# Designing a nanobody against a DinB-like domain-containing protein

The target, a DinB-like domain-containing protein from Bacillaceae: MNQQKETVIENCHHTLEWIENLHNISEEKWRKPIAKGKWTVAEVVGHFIYWDQYFINRIPEIIDESTLTQVDIESVNQEASRESKTKSKEEIFERFHQVREELIQLLQSLDDDLWDQEFHTNNGQYTLYGDLKRLINHDQHHIKQLEHVIY

The starting nanobody, numbered sequentially along its chain: QVQLVESGGGLVQAGGSLTLSCVASGRLFRFLLNGWFRQAPGKEREFVAAISLIGGSTNYADSVKGRFTISRDDAKNTVYLQMNSLKPEETAVYYCAAVYSSDLLTPPSQYKYWGQGTQVTVSS

In silico complex, binder last:
């Protein structure tokens, strides 16, 4: 297995396990902002769901060298926040598990030689790992935020 | 890029059956969310059915539930819509659509790839 591919997939599994270990937190902690003016734990987990969907869409577009779908990050964040407020904790964890597993299956399905290629779209030049480092960094950032709430 | 080609439309009597096919191009077919939509003259395009391979899930409009079945054949990169007990009001152009998404409730505006449509006419 390609080293970069393995690194991305390992991060995805780690994040899935780490977040799912939060399942037993109280509803009060789940709905409490992680700091003044910041998201709740629920909103952070909902945010993971929308970022995973973004990559599920984006990875095939990069590989096909097609025009990349434009994403308004503020709109994505607003939708994630709205969904986290309207759905139960159980529904949000179930959805996160489903979407993260789909992303892992997509990544596992990619031939190893694709990770050595540069792709040329109308929006620029990309490598899979160069783009997916944003997912790794995003996951690590939010895990660190949540660690402060738990400890 | 994903290209979609519908076939199987035609004229059928009310109460009859018809199977629509949609052949998709692309190496990641199994990760597509596939949908069928329809548009009658003078009306807005409406959702009919969707299928996602991951999780094996389907979703249907209430008006067709129990009569229509969406399915896929990954070996042929093909999505099917089996339409039974057809009604005259189901006369429309039927469109195959797709997007890389995990959400069966993806709104029509977010489907990126569309076929050219196939006419279904249900006579009384």
């Amino acid at each position: 297995m390609n080293q970069q591919k393995e690194t991305v997939i390992e991060n995805c599994h780690h994040t899935l396990e780490w977040i799912e270990n939060l399942h037993n937190i109280s509803e009060e902690k789940w709905r409490k902002p992680i700091a003044k003016g910041k998201w709740t734990v629920a909103e952070v987990v909902g945010h993971f769901i929308y970022w995973d969907q973004y990559f599920i869409n984006r990875i095939p577009e990069i590989i096909d060298e097609s025009t990349l779908t434009q994403v308004d990050i503020e709109s994505v964040n607003q939708e994630a926040s709205r969904e986290s407020k309207t759905k139960s904790k159980e529904e949000i964890f179930e959805r996160f598990h489903q979407v993260r597993e789909e992303l892992i299956q997509l990544l596992q399905s990619l031939d190893d030689d694709l990770w050595d290629q540069e792709f040329h779209t109308n929006n620029g030049q990309y490598t899979l790992y160069g783009d997916l480092k944003r997912l790794i960094n995003h996951d690590q950032h939010h895990i660190k935020q949540l660690e402060h709430v738990i400890y | 890029q994903v290209q979609l080609v519908e076939s199987g439309g035609g004229l059928v009597q009310a109460g009859g059956s018809l199977t629509l096919s949609c052949v998709a191009s692309g190496r990641l077919f199994r990760f597509l969310l596939n949908g069928w939509f329809r548009q009658a003259p003078g009306k807005e395009r409406e959702f009919v059915a969707a299928i996602s391979l991951i999780g094996g899930s389907t979703n249907y409009a209430d008006s067709v539930k129990g009569r229509f079945t969406i399915s896929r054949d990954d070996a042929k990169n093909t999505v099917y819509l089996q339409m039974n007990s057809l009604k005259p009001e189901e006369t429309a152009v039927y469109y195959c659509a797709a997007v890389y998404s995990s959400d069966l409730l993806t709104p029509p505006s977010q489907y990126k790839y569309w076929g050219q449509g196939t006419q279904v006419t249900v006579s009384s």

All structures and binding effects here are computed rather than measured, and may be mistaken.

## The three binding loops

The first candidate puts glycine in place of Tyr100 in the binder's CDR3. The tyrosine lies against target Asn57 and Pro60, and its backbone hydrogen-bonds to Asn57. The substitution seems to help predicted binding, so this becomes the current lead. Glycine keeps the backbone bond, while binder Val2 and Leu28 gain contacts with target Asp64 and two contacts elsewhere lapse. Removing the ring may let the loops settle closer.

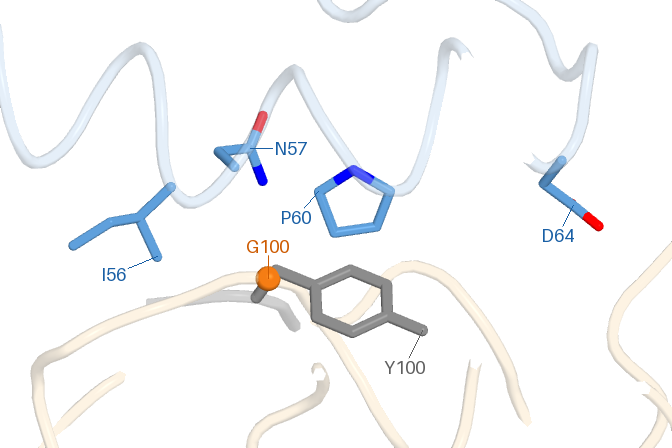
Glycine in place of Tyr100 near target Asn57, Pro60 and Asp64, with the old side chain gray, the new residue orange and the target blue. Here and below, any dashes link polar atoms that lie close in one sampled model; the discussion ignores those that don't recur across predictions.

Next come arginine in place of Leu28 and methionine in place of Ser101. The leucine, in CDR1, rests on target Pro60, Ile63 and Asp64, while the serine grazes target Ile56 and Glu102. Computed binding is much weaker, with no reliable docking arrangement. A charge may suit the largely nonpolar patch poorly, but either substitution could be responsible.

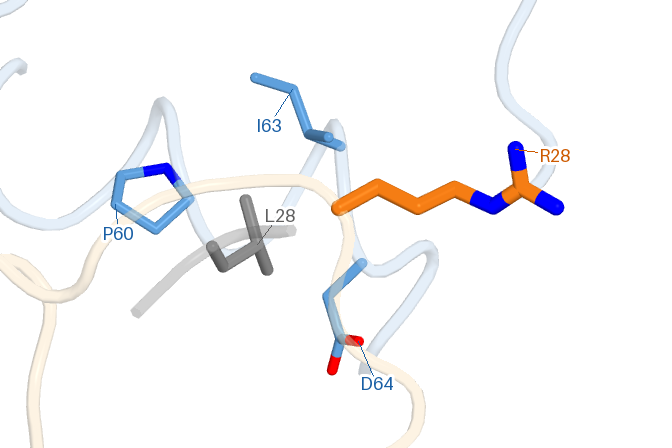
Arginine in place of Leu28, overlaid on the earlier pose beside target Pro60, Ile63 and Asp64.

Another pair is asparagine in place of Leu53, which meets target Glu102 from CDR2, and glycine in place of Val99, which brushes target Asn57. Against the current lead, predicted binding is far weaker, and the model cannot place the binder with confidence. Both substitutions remove hydrophobic bulk that may support the loops.

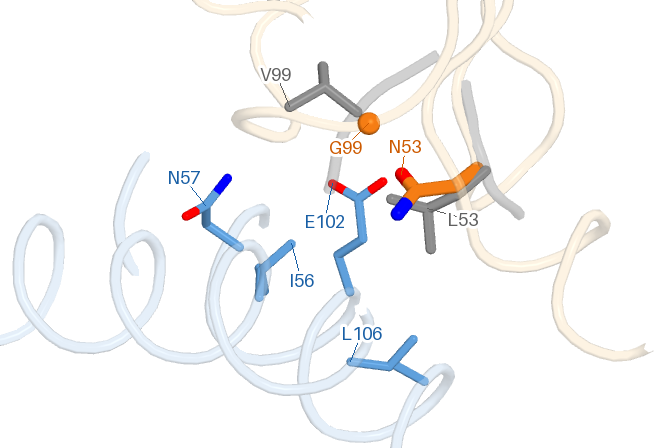
Asparagine in place of Leu53 and glycine in place of Val99, overlaid on the earlier pose near target Ile56, Asn57, Glu102 and Leu106.

Isoleucine in place of Arg27 alters a CDR1 residue that leans on target Leu114. The predicted advantage goes to the current lead, by a wide margin. Isoleucine still touches Leu114, although binder Ser102 loses contact with target Val99. The contacts explain little, but arginine's reach or charge may matter.

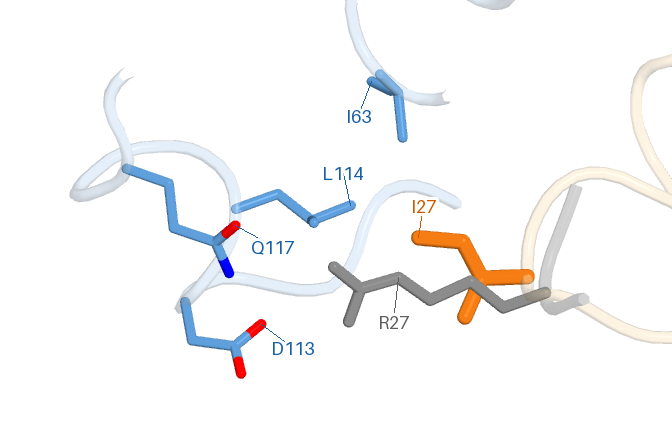
Isoleucine in place of Arg27, with target Ile63, Asp113, Leu114 and Gln117.

## CDR3 and the target's polar residues

The binder's Tyr113 lies against target Asp64 and hydrogen-bonds to it. Histidine in place of Tyr113 appears to hurt predicted binding badly. The smaller ring hardly reaches Asp64, and a new backbone bond from binder Gln1 to that residue does not compensate. Tyrosine's length probably positions its hydroxyl for the bond.

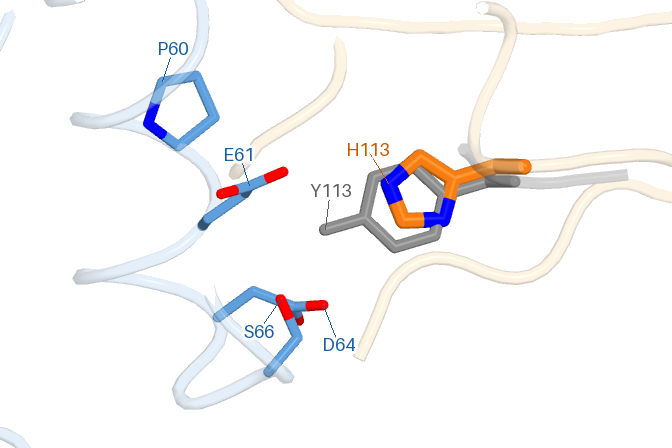
Histidine in place of Tyr113, with target Pro60, Glu61, Asp64 and Ser66.

The following candidate combines aspartate in place of Leu53 with phenylalanine in place of Tyr113, whose respective partners are target Glu102 and Asp64. The computation gives much weaker binding and no dependable pose. Aspartate may repel Glu102, and phenylalanine has no hydroxyl to offer Asp64, but their effects cannot be separated.

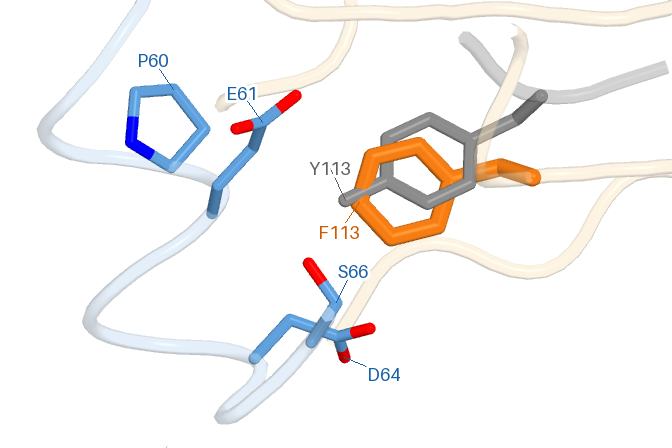
Phenylalanine in place of Tyr113, with target Pro60, Glu61, Asp64 and Ser66.

Asparagine in place of Ser102 enlarges a binder residue that touches target Val99. The candidate is predicted to be weaker than the current lead. Asparagine instead meets target Ile56 and hydrogen-bonds to target Glu102, so a new bond does not guarantee a gain. The amide may be slightly too large here.

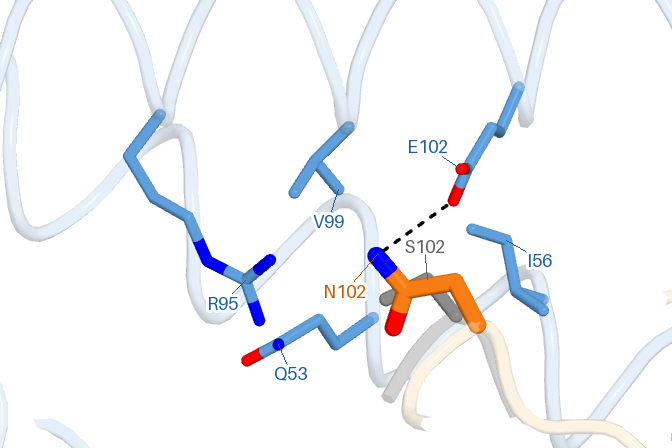
Asparagine in place of Ser102, with target Ile56, Val99 and Glu102.

Serine in place of Tyr113 revisits the binder's contact with target Asp64. The prediction strongly favors the current lead, and the candidate's placement is uncertain. Serine has a hydroxyl, but presumably holds it too near the backbone and offers no ring for packing.

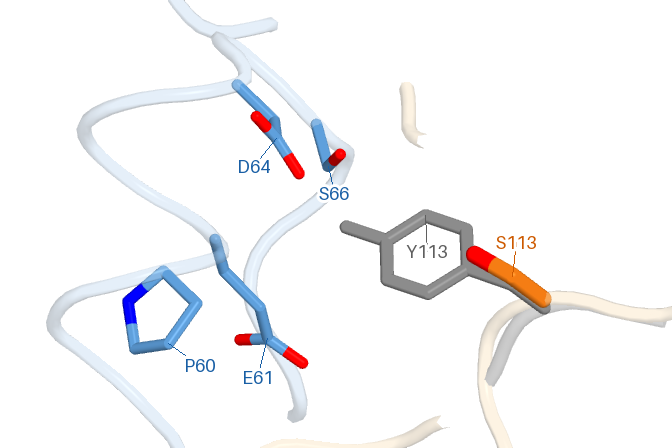
Serine in place of Tyr113, with target Pro60, Glu61, Asp64 and Ser66.

The binder's Lys112 lies along target Glu61, forms a salt bridge with it and hydrogen-bonds to the backbone of target Thr67. Tyrosine in place of Lys112 looks very damaging to predicted binding. No trustworthy pose emerges, plausibly because a neutral ring cannot reproduce lysine's flexible reach and charge pairing.

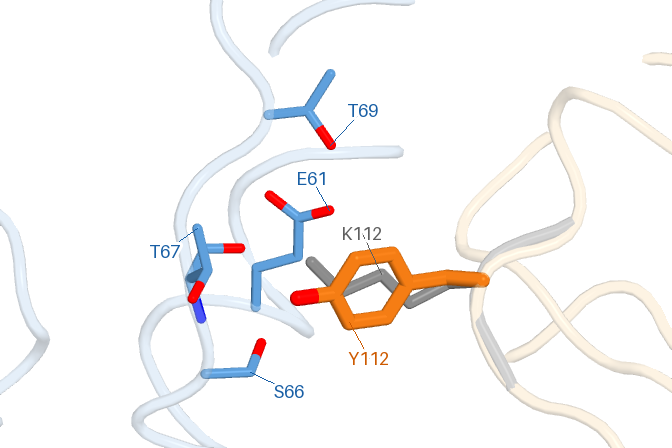
Tyrosine in place of Lys112, overlaid on the earlier pose near target Glu61, Ser66 and Thr67.

Lysine in place of Gly100 adds a side chain where the binder's backbone bonds to target Asn57. Computed binding falls sharply, and the docking is unresolved. A long, charged group may crowd this close approach.

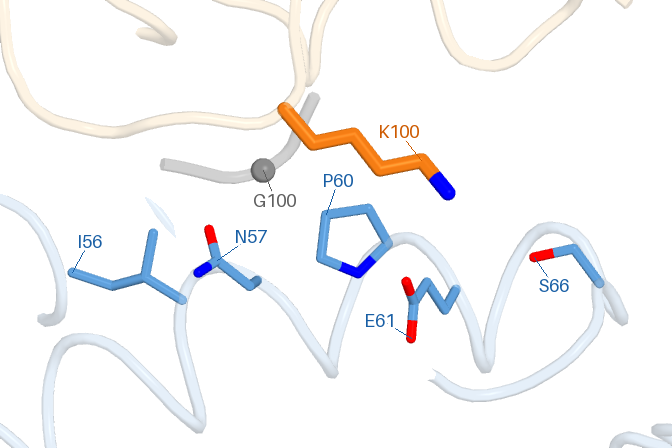
Lysine in place of Gly100, with target Asn57, Pro60 and Glu61.

Histidine in place of Lys112 again changes the partner of target Glu61 and Thr67. Compared with the current lead, it is predicted to be much weaker. Histidine hydrogen-bonds to Glu61 and touches target Ser66, but the salt bridge and Thr67 bond disappear, as does binder Arg30's bond to target Ser109. A shorter, mostly neutral ring is apparently a poor stand-in for lysine.

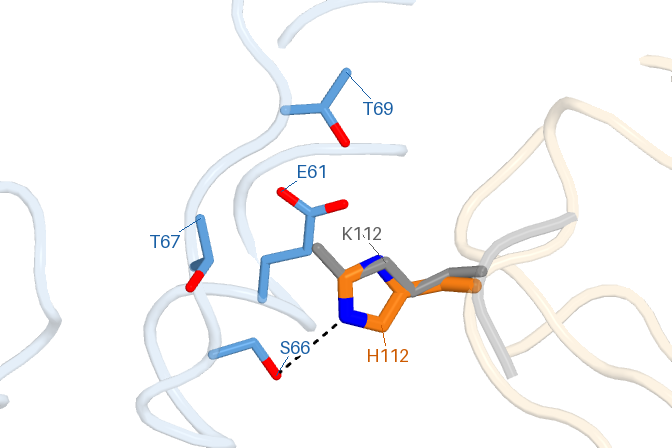
Histidine in place of Lys112, with target Glu61, Ser66 and Thr67.

Histidine in place of Lys112 then appears together with lysine in place of Ile54, a CDR2 residue resting on target Gln105. The current lead has a large predicted advantage, and the candidate finds no convincing pose. Since histidine alone is already costly, this says little about position 54.

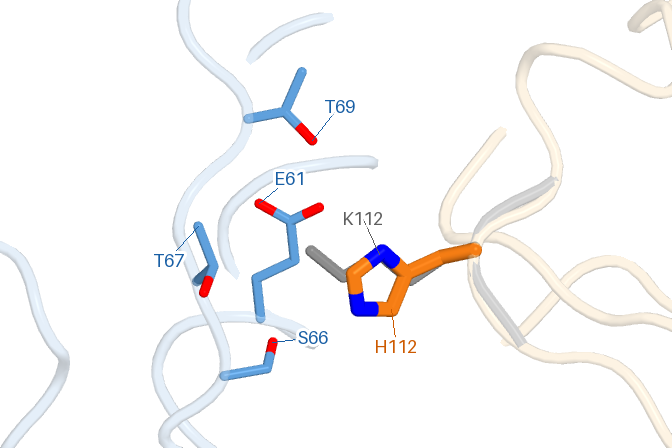
Histidine in place of Lys112, overlaid on the earlier pose near target Glu61, Ser66 and Thr67.

## The loops around target Pro60 and Glu102

Isoleucine in place of Leu28 reshapes the binder side chain lying on target Pro60, Ile63 and Asp64. It seems to improve predicted binding, and the candidate takes over as the current lead. Isoleucine keeps the same partners, and binder Tyr113 gains a hydrogen bond to target Ser66. Branching nearer the backbone may refine the fit while preserving its nonpolar character.

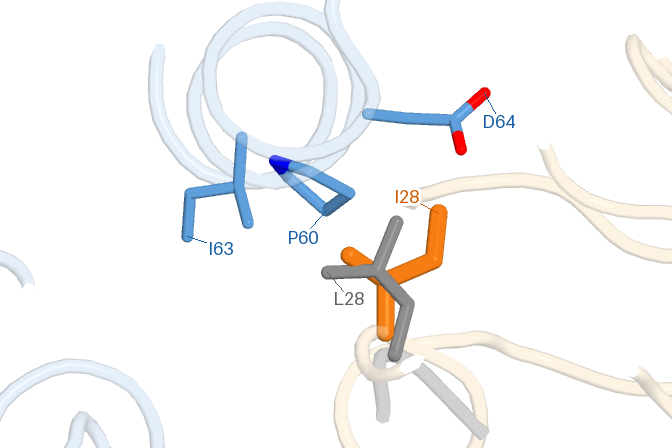
Isoleucine in place of Leu28, with target Pro60, Ile63 and Asp64.

Phenylalanine in place of Gly100 brings a ring back to the site of the backbone bond with target Asn57. Computed binding is far weaker. The ring reaches target Pro60 and Leu106, but the binder shifts. It gains contacts around target Glu102 while losing the Asn57 bond and links to target Asp64 and Gln117. Making room for the ring seems to cost more than it returns.

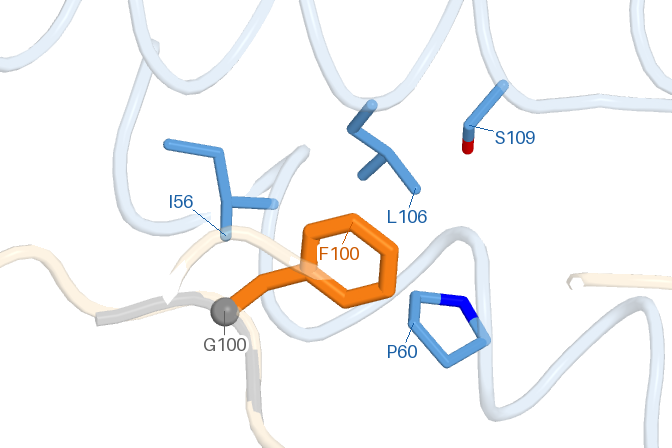
Phenylalanine in place of Gly100 near target Pro60 and Leu106, with the old binder overlaid on the new pose.

In the current lead, binder Ser102 hydrogen-bonds to target Gln53. Threonine in place of Ser102 is predicted to be roughly equivalent and is not carried forward. Like asparagine, it touches target Ile56 and bonds to target Glu102, while binder Tyr113 loses some packing on target Asp64. Its more compact shape may be why it is tolerated.

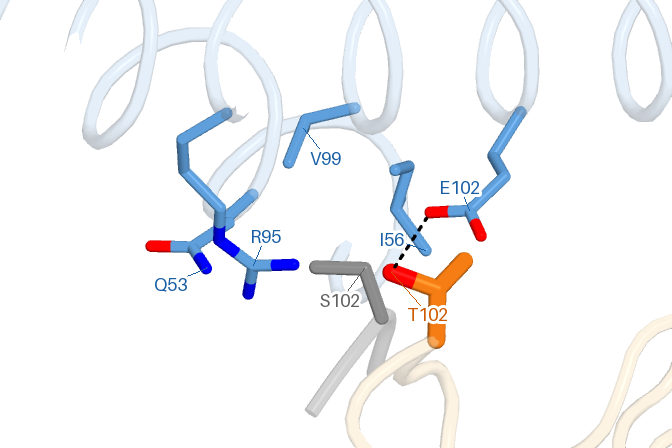
Threonine in place of Ser102, with target Gln53, Ile56 and Glu102.

The next candidate has leucine in place of Arg27 and glutamate in place of Asp103. The arginine now contacts target Ile63 and hydrogen-bonds to target Gln117, while the aspartate only skims target Arg95. The modelled comparison goes heavily to the current lead. Glutamate gains a salt bridge to Arg95 and a bond to target Gln53, but leucine merely grazes target Leu114. Losing arginine is the likelier cause, given the earlier isoleucine result, though this pair cannot prove it.

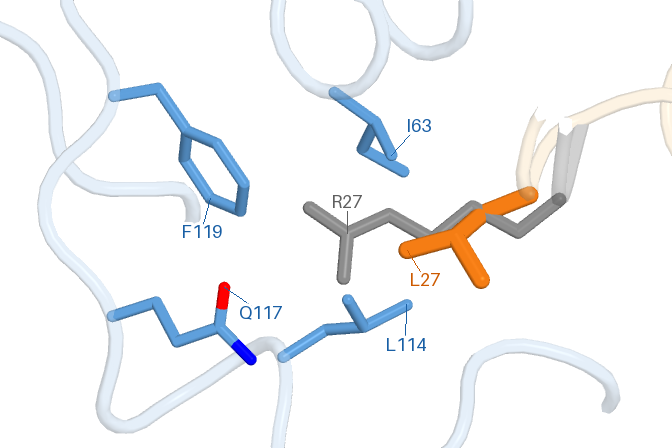
Leucine in place of Arg27, with target Ile63, Leu114 and Gln117.

Leucine in place of Gly100 changes the residue bonded to target Asn57 once more. Predicted binding appears to suffer greatly, with no well-defined pose. Every side chain tried here, including the original tyrosine, fares worse than glycine, suggesting a need for space or backbone flexibility.

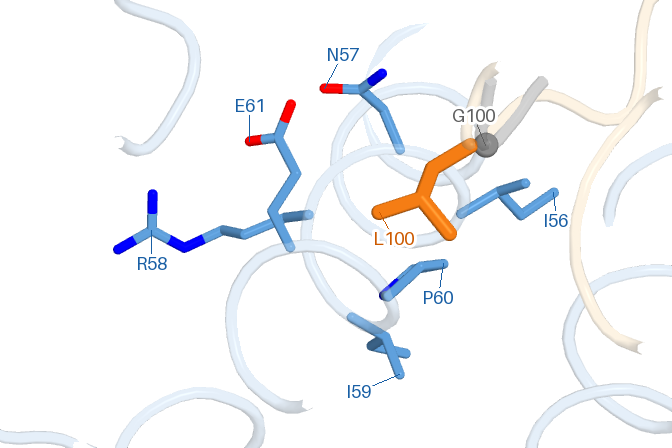
Leucine in place of Gly100, overlaid on the earlier pose near target Ile56, Asn57 and Pro60.

Another candidate pairs leucine in place of Phe31 with arginine in place of Ser57. The phenylalanine, in CDR1, rests on target Ser109 and Leu110, while the serine, in CDR2, has no lasting contact. Computed binding is tighter, and both substitutions are kept. Leucine nestles among target Pro60, Leu106 and Leu110. Arginine lies against target Gln98 and forms a salt bridge with target Glu102, despite the like charge of target Arg95 nearby. Better hydrophobic fit and the new charge pair may both contribute, but neither is tested alone.

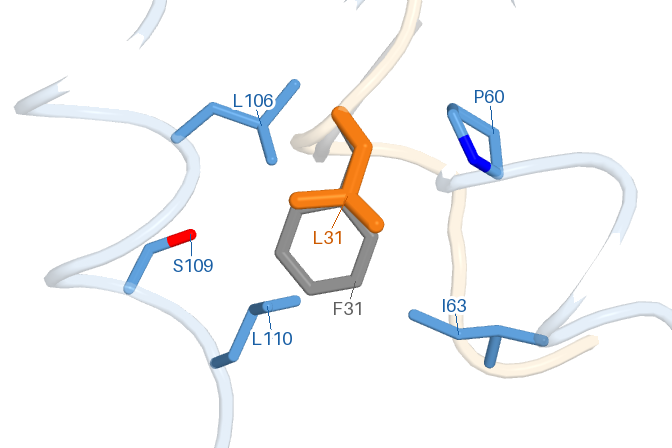
Leucine in place of Phe31, with target Pro60, Leu106, Ser109 and Leu110.

## The interface as a whole

This candidate is the best overall, carrying Ile28, Leu31, Arg57 and Gly100. It is predicted to bind far better than the starting nanobody, with a confidently modelled interface.

Its sequence: QVQLVESGGGLVQAGGSLTLSCVASGRIFRLLLNGWFRQAPGKEREFVAAISLIGGRTNYADSVKGRFTISRDDAKNTVYLQMNSLKPEETAVYYCAAVGSSDLLTPPSQYKYWGQGTQVTVSS

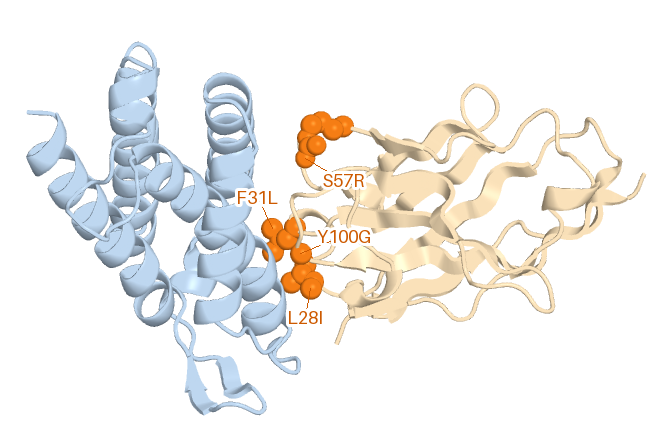
The final complex, with the target pale blue, the binder pale orange and the side chains that differ from the start as orange spheres.

The predictions favor aliphatic side chains over the target's Pro60, Ile63, Leu106 and Leu110, supplied by binder Ile28 and Leu31, with Leu32 and Leu53 alongside. Around this patch they favor long polar residues: binder Lys112 for target Glu61 and Thr67, binder Tyr113 for target Asp64 and Ser66, and binder Arg27 near target Ile63. Binder Arg57 opposite target Glu102 also appears suitable, although its evidence is shared with Leu31.

Where CDR3 approaches the target's helices, the predictions favor small residues: glycine at binder position 100, and serine or threonine at 102. They argue against any of the side chains tried at 100, aliphatic replacements for Arg27, rings in place of Lys112 and smaller residues in place of Tyr113. Less certainly, because the evidence comes from paired substitutions, they also discourage a charge at binder position 28 and polar residues at 53.